The target is a DUF493 domain-containing protein from a Bacteriovoracaceae bacterium.

Target sequence: MAYFLYTKSPRIEYPCTWVYKLFGKSQDAIRGAVALIAAGRHYTLKPSRSSRNNRYHCMNLELRVMSDEDRRGLSDALGAHEEILLVL

Starting minibinder sequence: GSIDAANLSREEKKALVKRLRKAVEAGDGAVPEEYKDQFEELAEQVGLKGTPMQAIEKLEEYLEDQ

Predicted complex (target, then binder):
Amino acid sequence: MAYFLYTKSPRIEYPCTWVYKLFGKSQDAIRGAVALIAAGRHYTLKPSRSSRNNRYHCMNLELRVMSDEDRRGLSDALGAHEEILLVL
Amino acid sequence: GSIDAANLSREEKKALVKRLRKAVEAGDGAVPEEYKDQFEELAEQVGLKGTPMQAIEKLEEYLEDQ
Repeated sequence: MAYFLYTKSPRIEYPCTWVYKLFGKSQDAIRGAVALIAAGRHYTLKPSRSSRNNRYHCMNLELRVMSDEDRRGLSDALGAHEEILLVL
Repeated sequence: GSIDAANLSREEKKALVKRLRKAVEAGDGAVPEEYKDQFEELAEQVGLKGTPMQAIEKLEEYLEDQ
């Protein structure tokens, strides 16, 4: 039996298409953050359903990521941006 | 909703957060797609901010303090 079956998580094979769910106070604020952080990358950024309390907006960011480091770095940069409330 | 994560008991929320932590650690910071809606619901209780692990840490503190 392969070792990673005991760790309960399959290894991510790179490069791959990844989708981040981004929350912010407006779609324009989210678009601005993504444009800065993903500058020079090809991506799509589409609205998702609004928040359950309608106090924030949700958008899906889709792009190719090249490694664990690339994917994690994007997540960290997005999560640290003042206009991004939460990255999932 | 009657089935959303916000309606779980405190002990059920603790169990879910423990499972979420393991999943996020195993995914190197990524939340599995099937958990994202539940994660969002729980994170709203502690204020949406940051990365999945930051939100998990806040959730763990919140649930221990109840």

All structures and binding effects described here are computed predictions, not experimental findings.

Once R19→E and D28→N are introduced, the binder is predicted to bind much more tightly. Binder position 19, in the first helix, makes no lasting contact before or after. In the binder's loop, D28 forms salt bridges with target R71 and R72 but lies near the similarly charged target D68. N28 keeps a backbone hydrogen bond to R71 and hydrogen-bonds to R72. The neutral amide plausibly relieves repulsion, though neither mutation is tested alone. This candidate becomes the current lead.

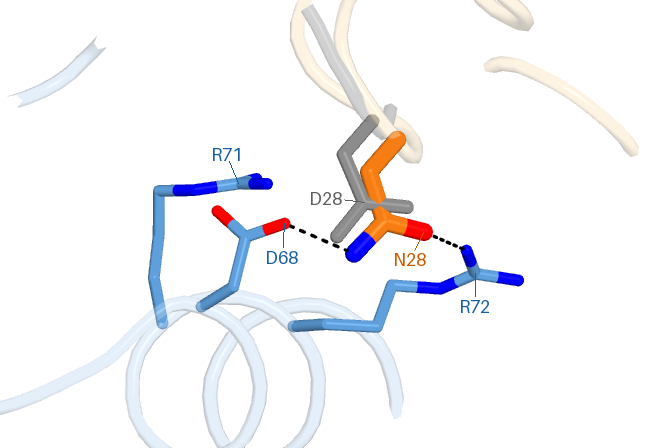
Binder D28→N beside target D68, R71 and R72, with the old side chain gray, the new one orange and target residues blue. These views use one predicted model apiece and draw its polar contacts as dashes; the text follows the consensus of the predictions, so the two can differ.

N28→S renders the binder less sticky in the prediction. Serine retains the backbone bond to target R71 but loses the bond to R72, perhaps because it is too short. Binder P52 also loses its packing against target V87. The lead keeps N28.

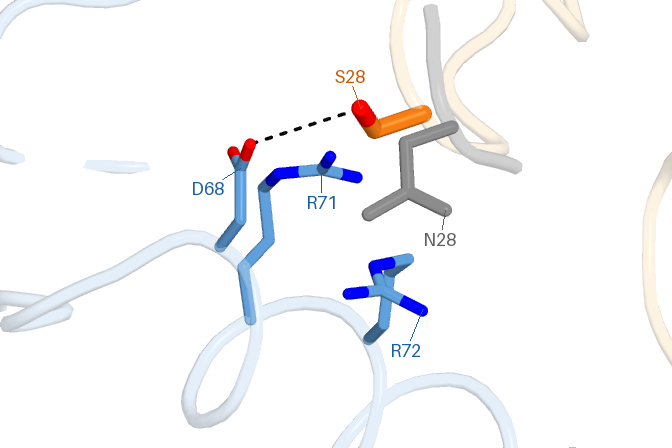
Binder N28→S beside target D68, R71 and R72.

With G29→R and L48→E, predicted target engagement is greatly reduced. In the lead's loops, G29 only grazes target R71 and R72, while L48 rests against target Y56, L85 and L86. The candidate cannot be placed reliably and is dropped. Either an arginine beside arginines or a carboxylate on a hydrophobic patch could be responsible.

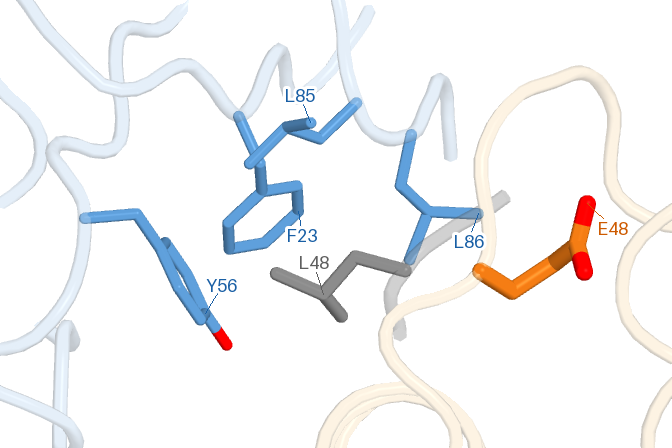
Binder L48→E with target F23, Y56, L85 and L86.

After E64→K, computed binding is neither appreciably tighter nor weaker. Neither side chain at this site in the binder's third helix holds on to the target, which may be why the charge reversal is tolerated. The lead retains E64.

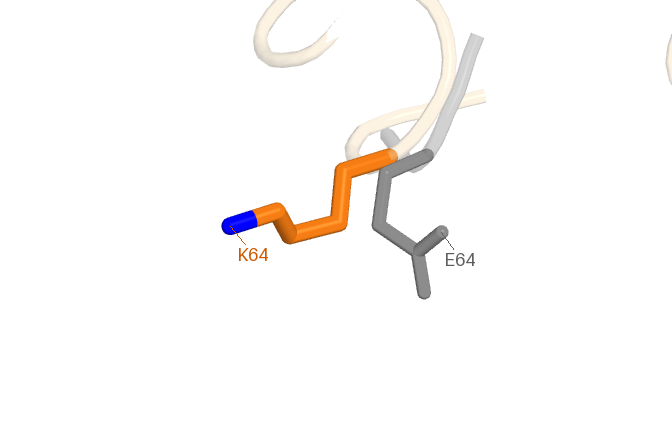
Binder E64→K, with no target residue near enough to draw.

N28→Q is predicted to make the binder far less sticky. The backbone bond to target R71 survives, but the hydrogen bond to R72 disappears. Glutamine carries the same amide as asparagine on a longer arm, suggesting that the group's placement matters as well as its chemistry. N28 stays.

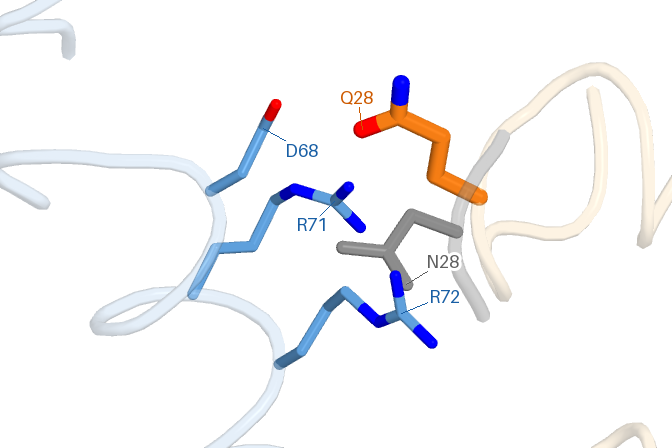
Binder N28→Q beside target D68, R71 and R72.

Together, L48→E and G50→P sharply reduce modelled engagement. In the current lead, L48 covers a hydrophobic patch and G50 makes backbone hydrogen bonds with the target strand at L85 and V87. The candidate has no dependable bound arrangement and is set aside. Proline lacks the amide hydrogen used in strand pairing, and glutamate suits nonpolar surfaces poorly, so both may contribute.

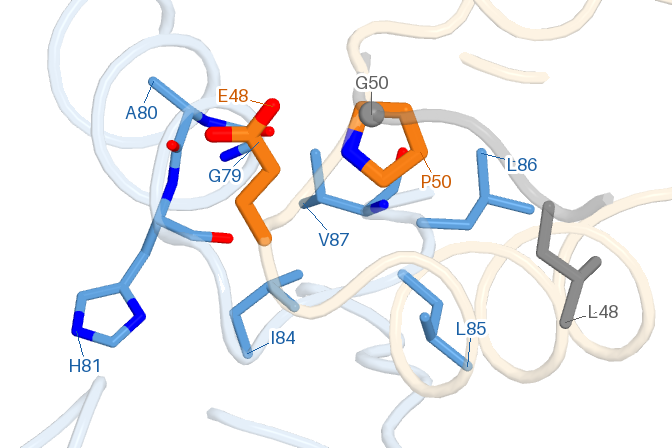
Binder G50→P and L48→E laid onto the earlier design's pose, with target G79, A80, H81 and I84 through V87.

Once G50→I is introduced alone, the binder is expected to bind much more weakly. No reliable complex emerges to replace the one in which G50 pairs with target L85 and V87. A branched side chain probably crowds the strand or disfavors a backbone shape open to glycine. The lead keeps G50.

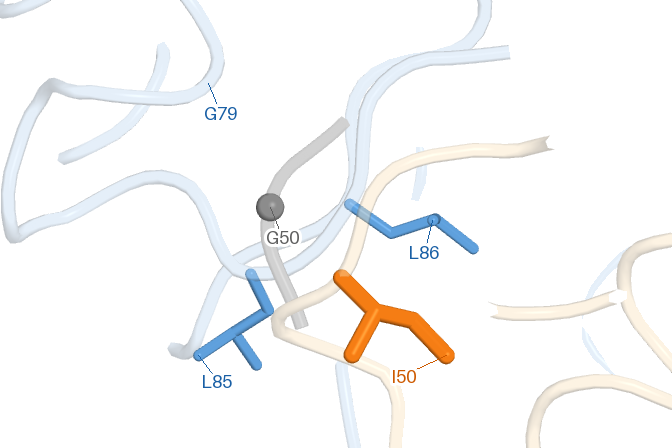
Binder G50→I with target G79, L85 and L86.

K22→E and D37→F leave the modelled binder far less sticky. Binder position 22 has no stable target partner in either form. In the second helix, binder D37 forms a salt bridge with target R52, whereas F37 finds no lasting contact. Losing that charge pair may outweigh new packing of binder L48 on target F23, but the two mutations are not separated. Neither is kept.

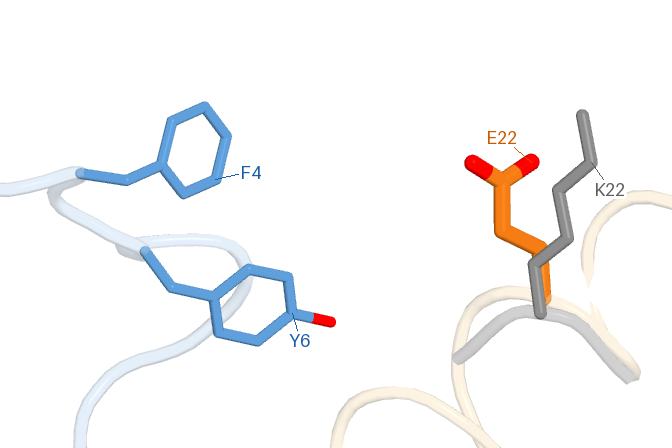
Binder K22→E with target F4 and Y6.

The predicted effect of K18→R and Q45→E is reduced engagement relative to the current lead. Neither helical position consistently touches the target before or after, and binder K36 even gains packing against target K21. The contacts do not explain the decline, and the lead is unchanged.

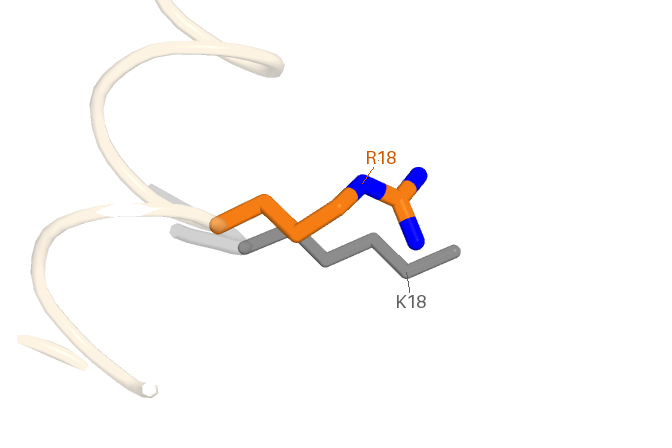
Binder K18→R, with no target residue near enough to draw.

With F39→L in place, the design becomes a tighter predicted binder. Both side chains pack from the second helix against target L88. Meanwhile binder K36 gains a hydrogen bond to the backbone of target V19, and binder D37 gains a salt bridge with target K21. The smaller leucine may let the helix settle more favorably while preserving hydrophobic contact. This candidate becomes the current lead.

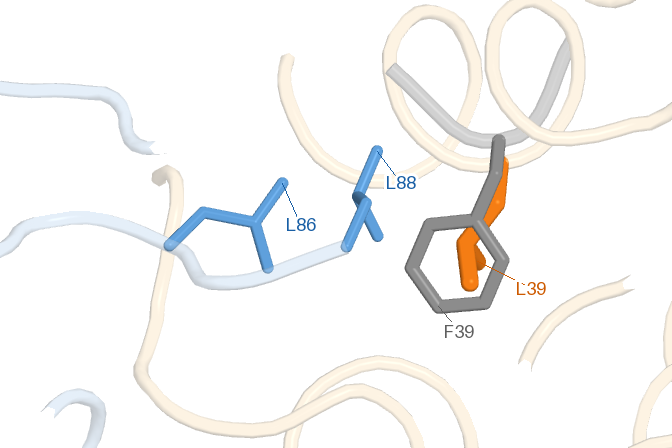
Binder F39→L with target L86 and L88.

N28→S, A30→S, E34→S and K36→R render the binder far less sticky in the prediction. Binder S28 again lacks the bond to target R72. Binder S30 still lies against target W18, R36 preserves the lysine's contacts with target V19 and L88, and position 34 remains unengaged. A new salt bridge and packing between binder E41 and target R52 apparently cannot compensate. N28→S is unfavorable alone and probably contributes here. The whole set is discarded.

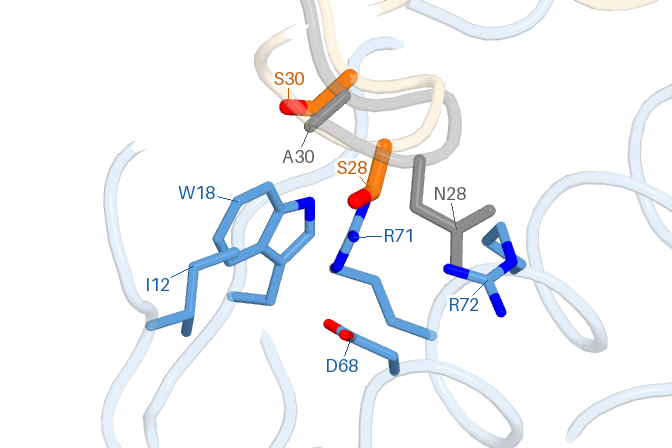
Binder N28→S and A30→S with target I12, W18, D68, R71 and R72.

With L16→F and A30→I, computed engagement falls. Binder position 16 stays out of steady contact. In the loop, binder A30 touches target W18, while I30 also reaches target P10, I12 and R71. However, the hydrogen bonds from binder G27 to target R71 and from binder K36 to target V19 are lost. Added bulk may displace these polar contacts, although L16→F could also matter. The lead stands.

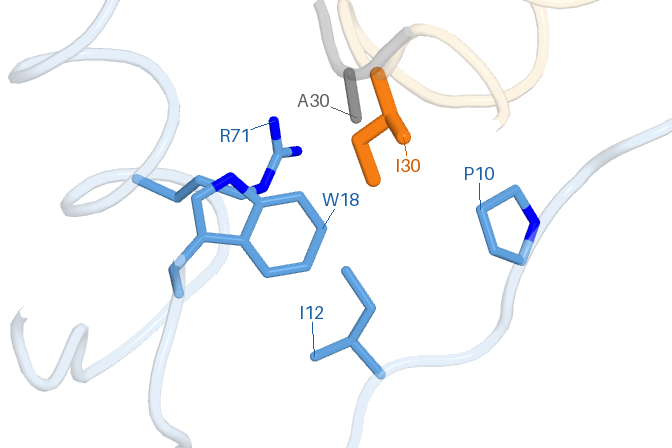
Binder A30→I with target P10, I12, W18 and R71.

After K49→R, the binder is predicted to bind about as tightly as before. Both loop residues form a backbone hydrogen bond with the backbone of target L85, an interaction that should depend little on which long, basic side chain is attached. K49 is retained.

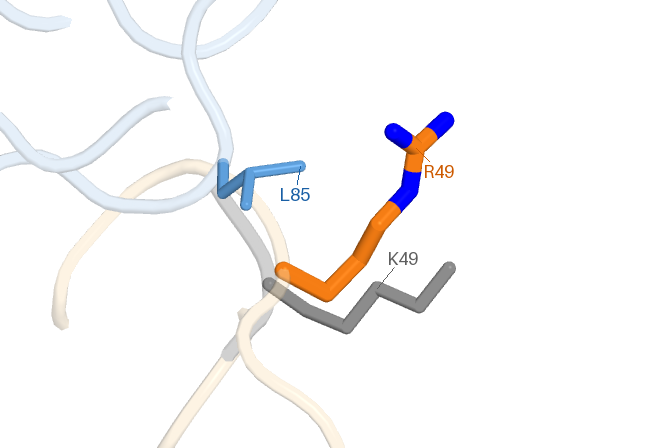
Binder K49→R beside target L85.

G50→N and P52→V are expected to make the binder much less sticky. In the lead, G50 pairs with the target strand and P52, in the third helix, rests on target V87 and L88. The candidate yields no trustworthy placement and is dropped. This fits a need for glycine at position 50, though the cost of replacing proline is not isolated.

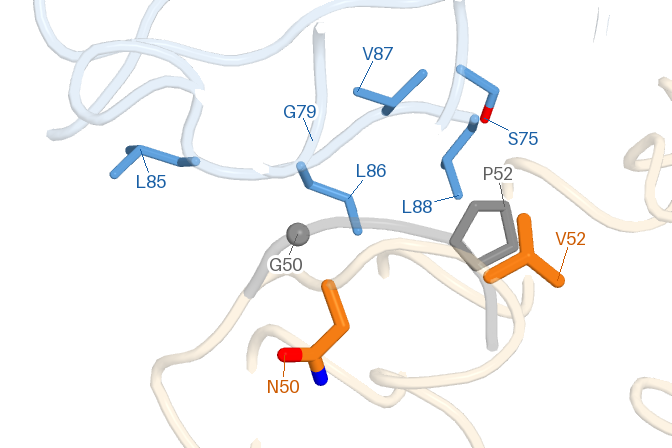
Binder G50→N and P52→V laid onto the earlier design's pose, with target S75, G79 and L85 through L88.

The combination G1→S, A15→E, E40→Q and Q45→E improves predicted engagement. Binder positions 1, 15 and 45 make no persistent contacts in either form. In the second helix, Q40 keeps the packing on target F23 but gives up the glutamate's salt bridge with target R52 and hydrogen bond to target Y56. These contacts do not account for the gain. All four mutations pass into the current lead.

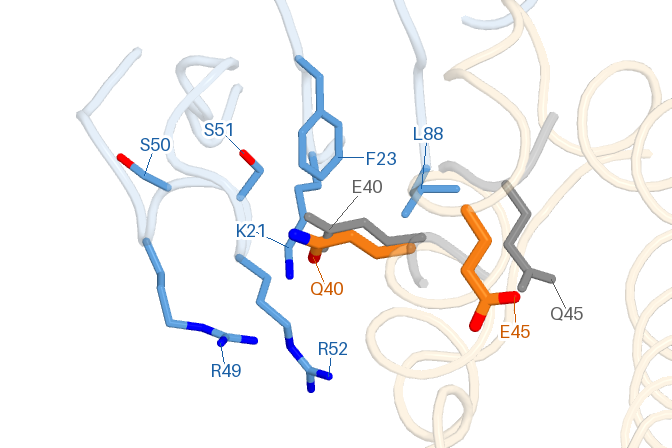
Binder E40→Q and Q45→E with target K21, F23, R49 through R52, and L88.

Once G27→F, K36→M, E41→D and E44→D are introduced, modelled binding becomes much weaker. Binder position 27 trades its backbone bond to target R71 for packing on target P10, I12 and W18. Binder M36 lies against target K21 and L88 but cannot supply the lysine's bond to V19. Binder D41 remains unengaged, while position 44 goes from brushing target S51 and R52 to a salt bridge with target R55. Binder N28, D37 and L48 also lose interactions with target R72, K21 and F23, respectively. The new contacts seem a poor exchange for the old, and none of the mutations is kept.

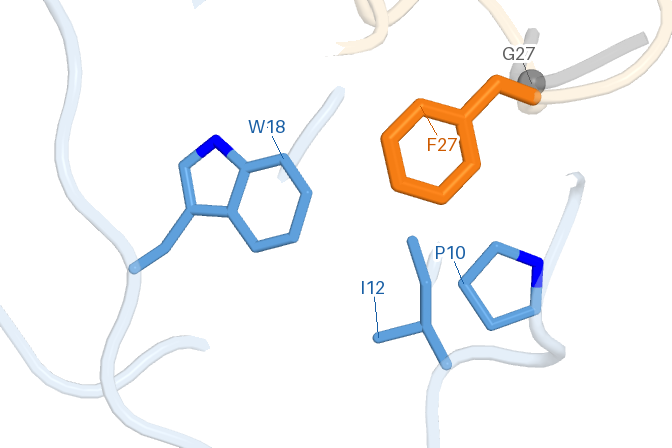
Binder G27→F with target P10, I12 and W18.

N28→Q and T51→R render the binder far less sticky in the prediction. In the current lead, N28 hydrogen-bonds with target D68, R71 and R72, but Q28 holds only R72. Binder T51 merely skims the target, whereas R51 forms a salt bridge with target D76. Binder G27, D37 and P52 lose their contacts with target R71, K21 and V87, respectively. Since N28→Q alone is strongly unfavorable, the effect of T51→R remains uncertain. Neither is adopted.

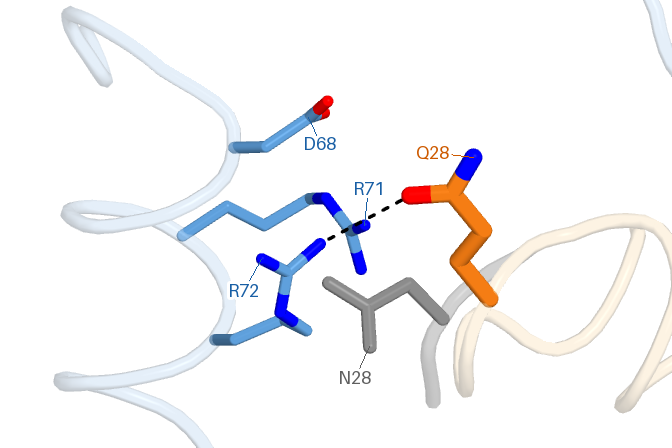
Binder N28→Q with target D68, R71 and R72.

The best design overall carries G1→S, A15→E, R19→E, D28→N, F39→L, E40→Q and Q45→E. Its interface is modelled with confidence, and it is predicted to bind much better than the starting design.

Final sequence: SSIDAANLSREEKKELVKELRKAVEAGNGAVPEEYKDQLQELAEEVGLKGTPMQAIEKLEEYLEDQ

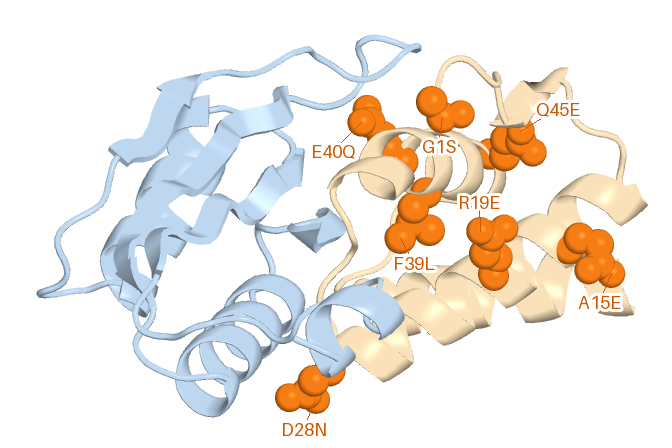
The final complex, with the target pale blue, the binder pale orange and side chains that differ from the start as orange spheres.

Against this target, the predictions favor a binder loop whose backbone at positions 49 and 50 pairs with the strand at target L85 and V87. Position 49 accepts lysine or arginine, but every candidate lacking G50 fares much worse. Hydrophobic packing surrounds this pairing: binder L48 on target F23, Y56, L85 and L86, binder P52 on target V87, and leucine in preference to phenylalanine at binder position 39 on target L88.

Beside target D68, R71 and R72, the favored residue at binder position 28 is asparagine, with small neighbors at 27 and 30. The favored second helix offers K36 to the backbone of target V19 and acidic D37 to target K21. The predictions argue against serine or glutamine at 28 and against replacing G50. Less directly, because these mutations come in groups, they also discourage a negative charge at 48, bulk at 27 or 30, and nonpolar replacements at 36 or 37.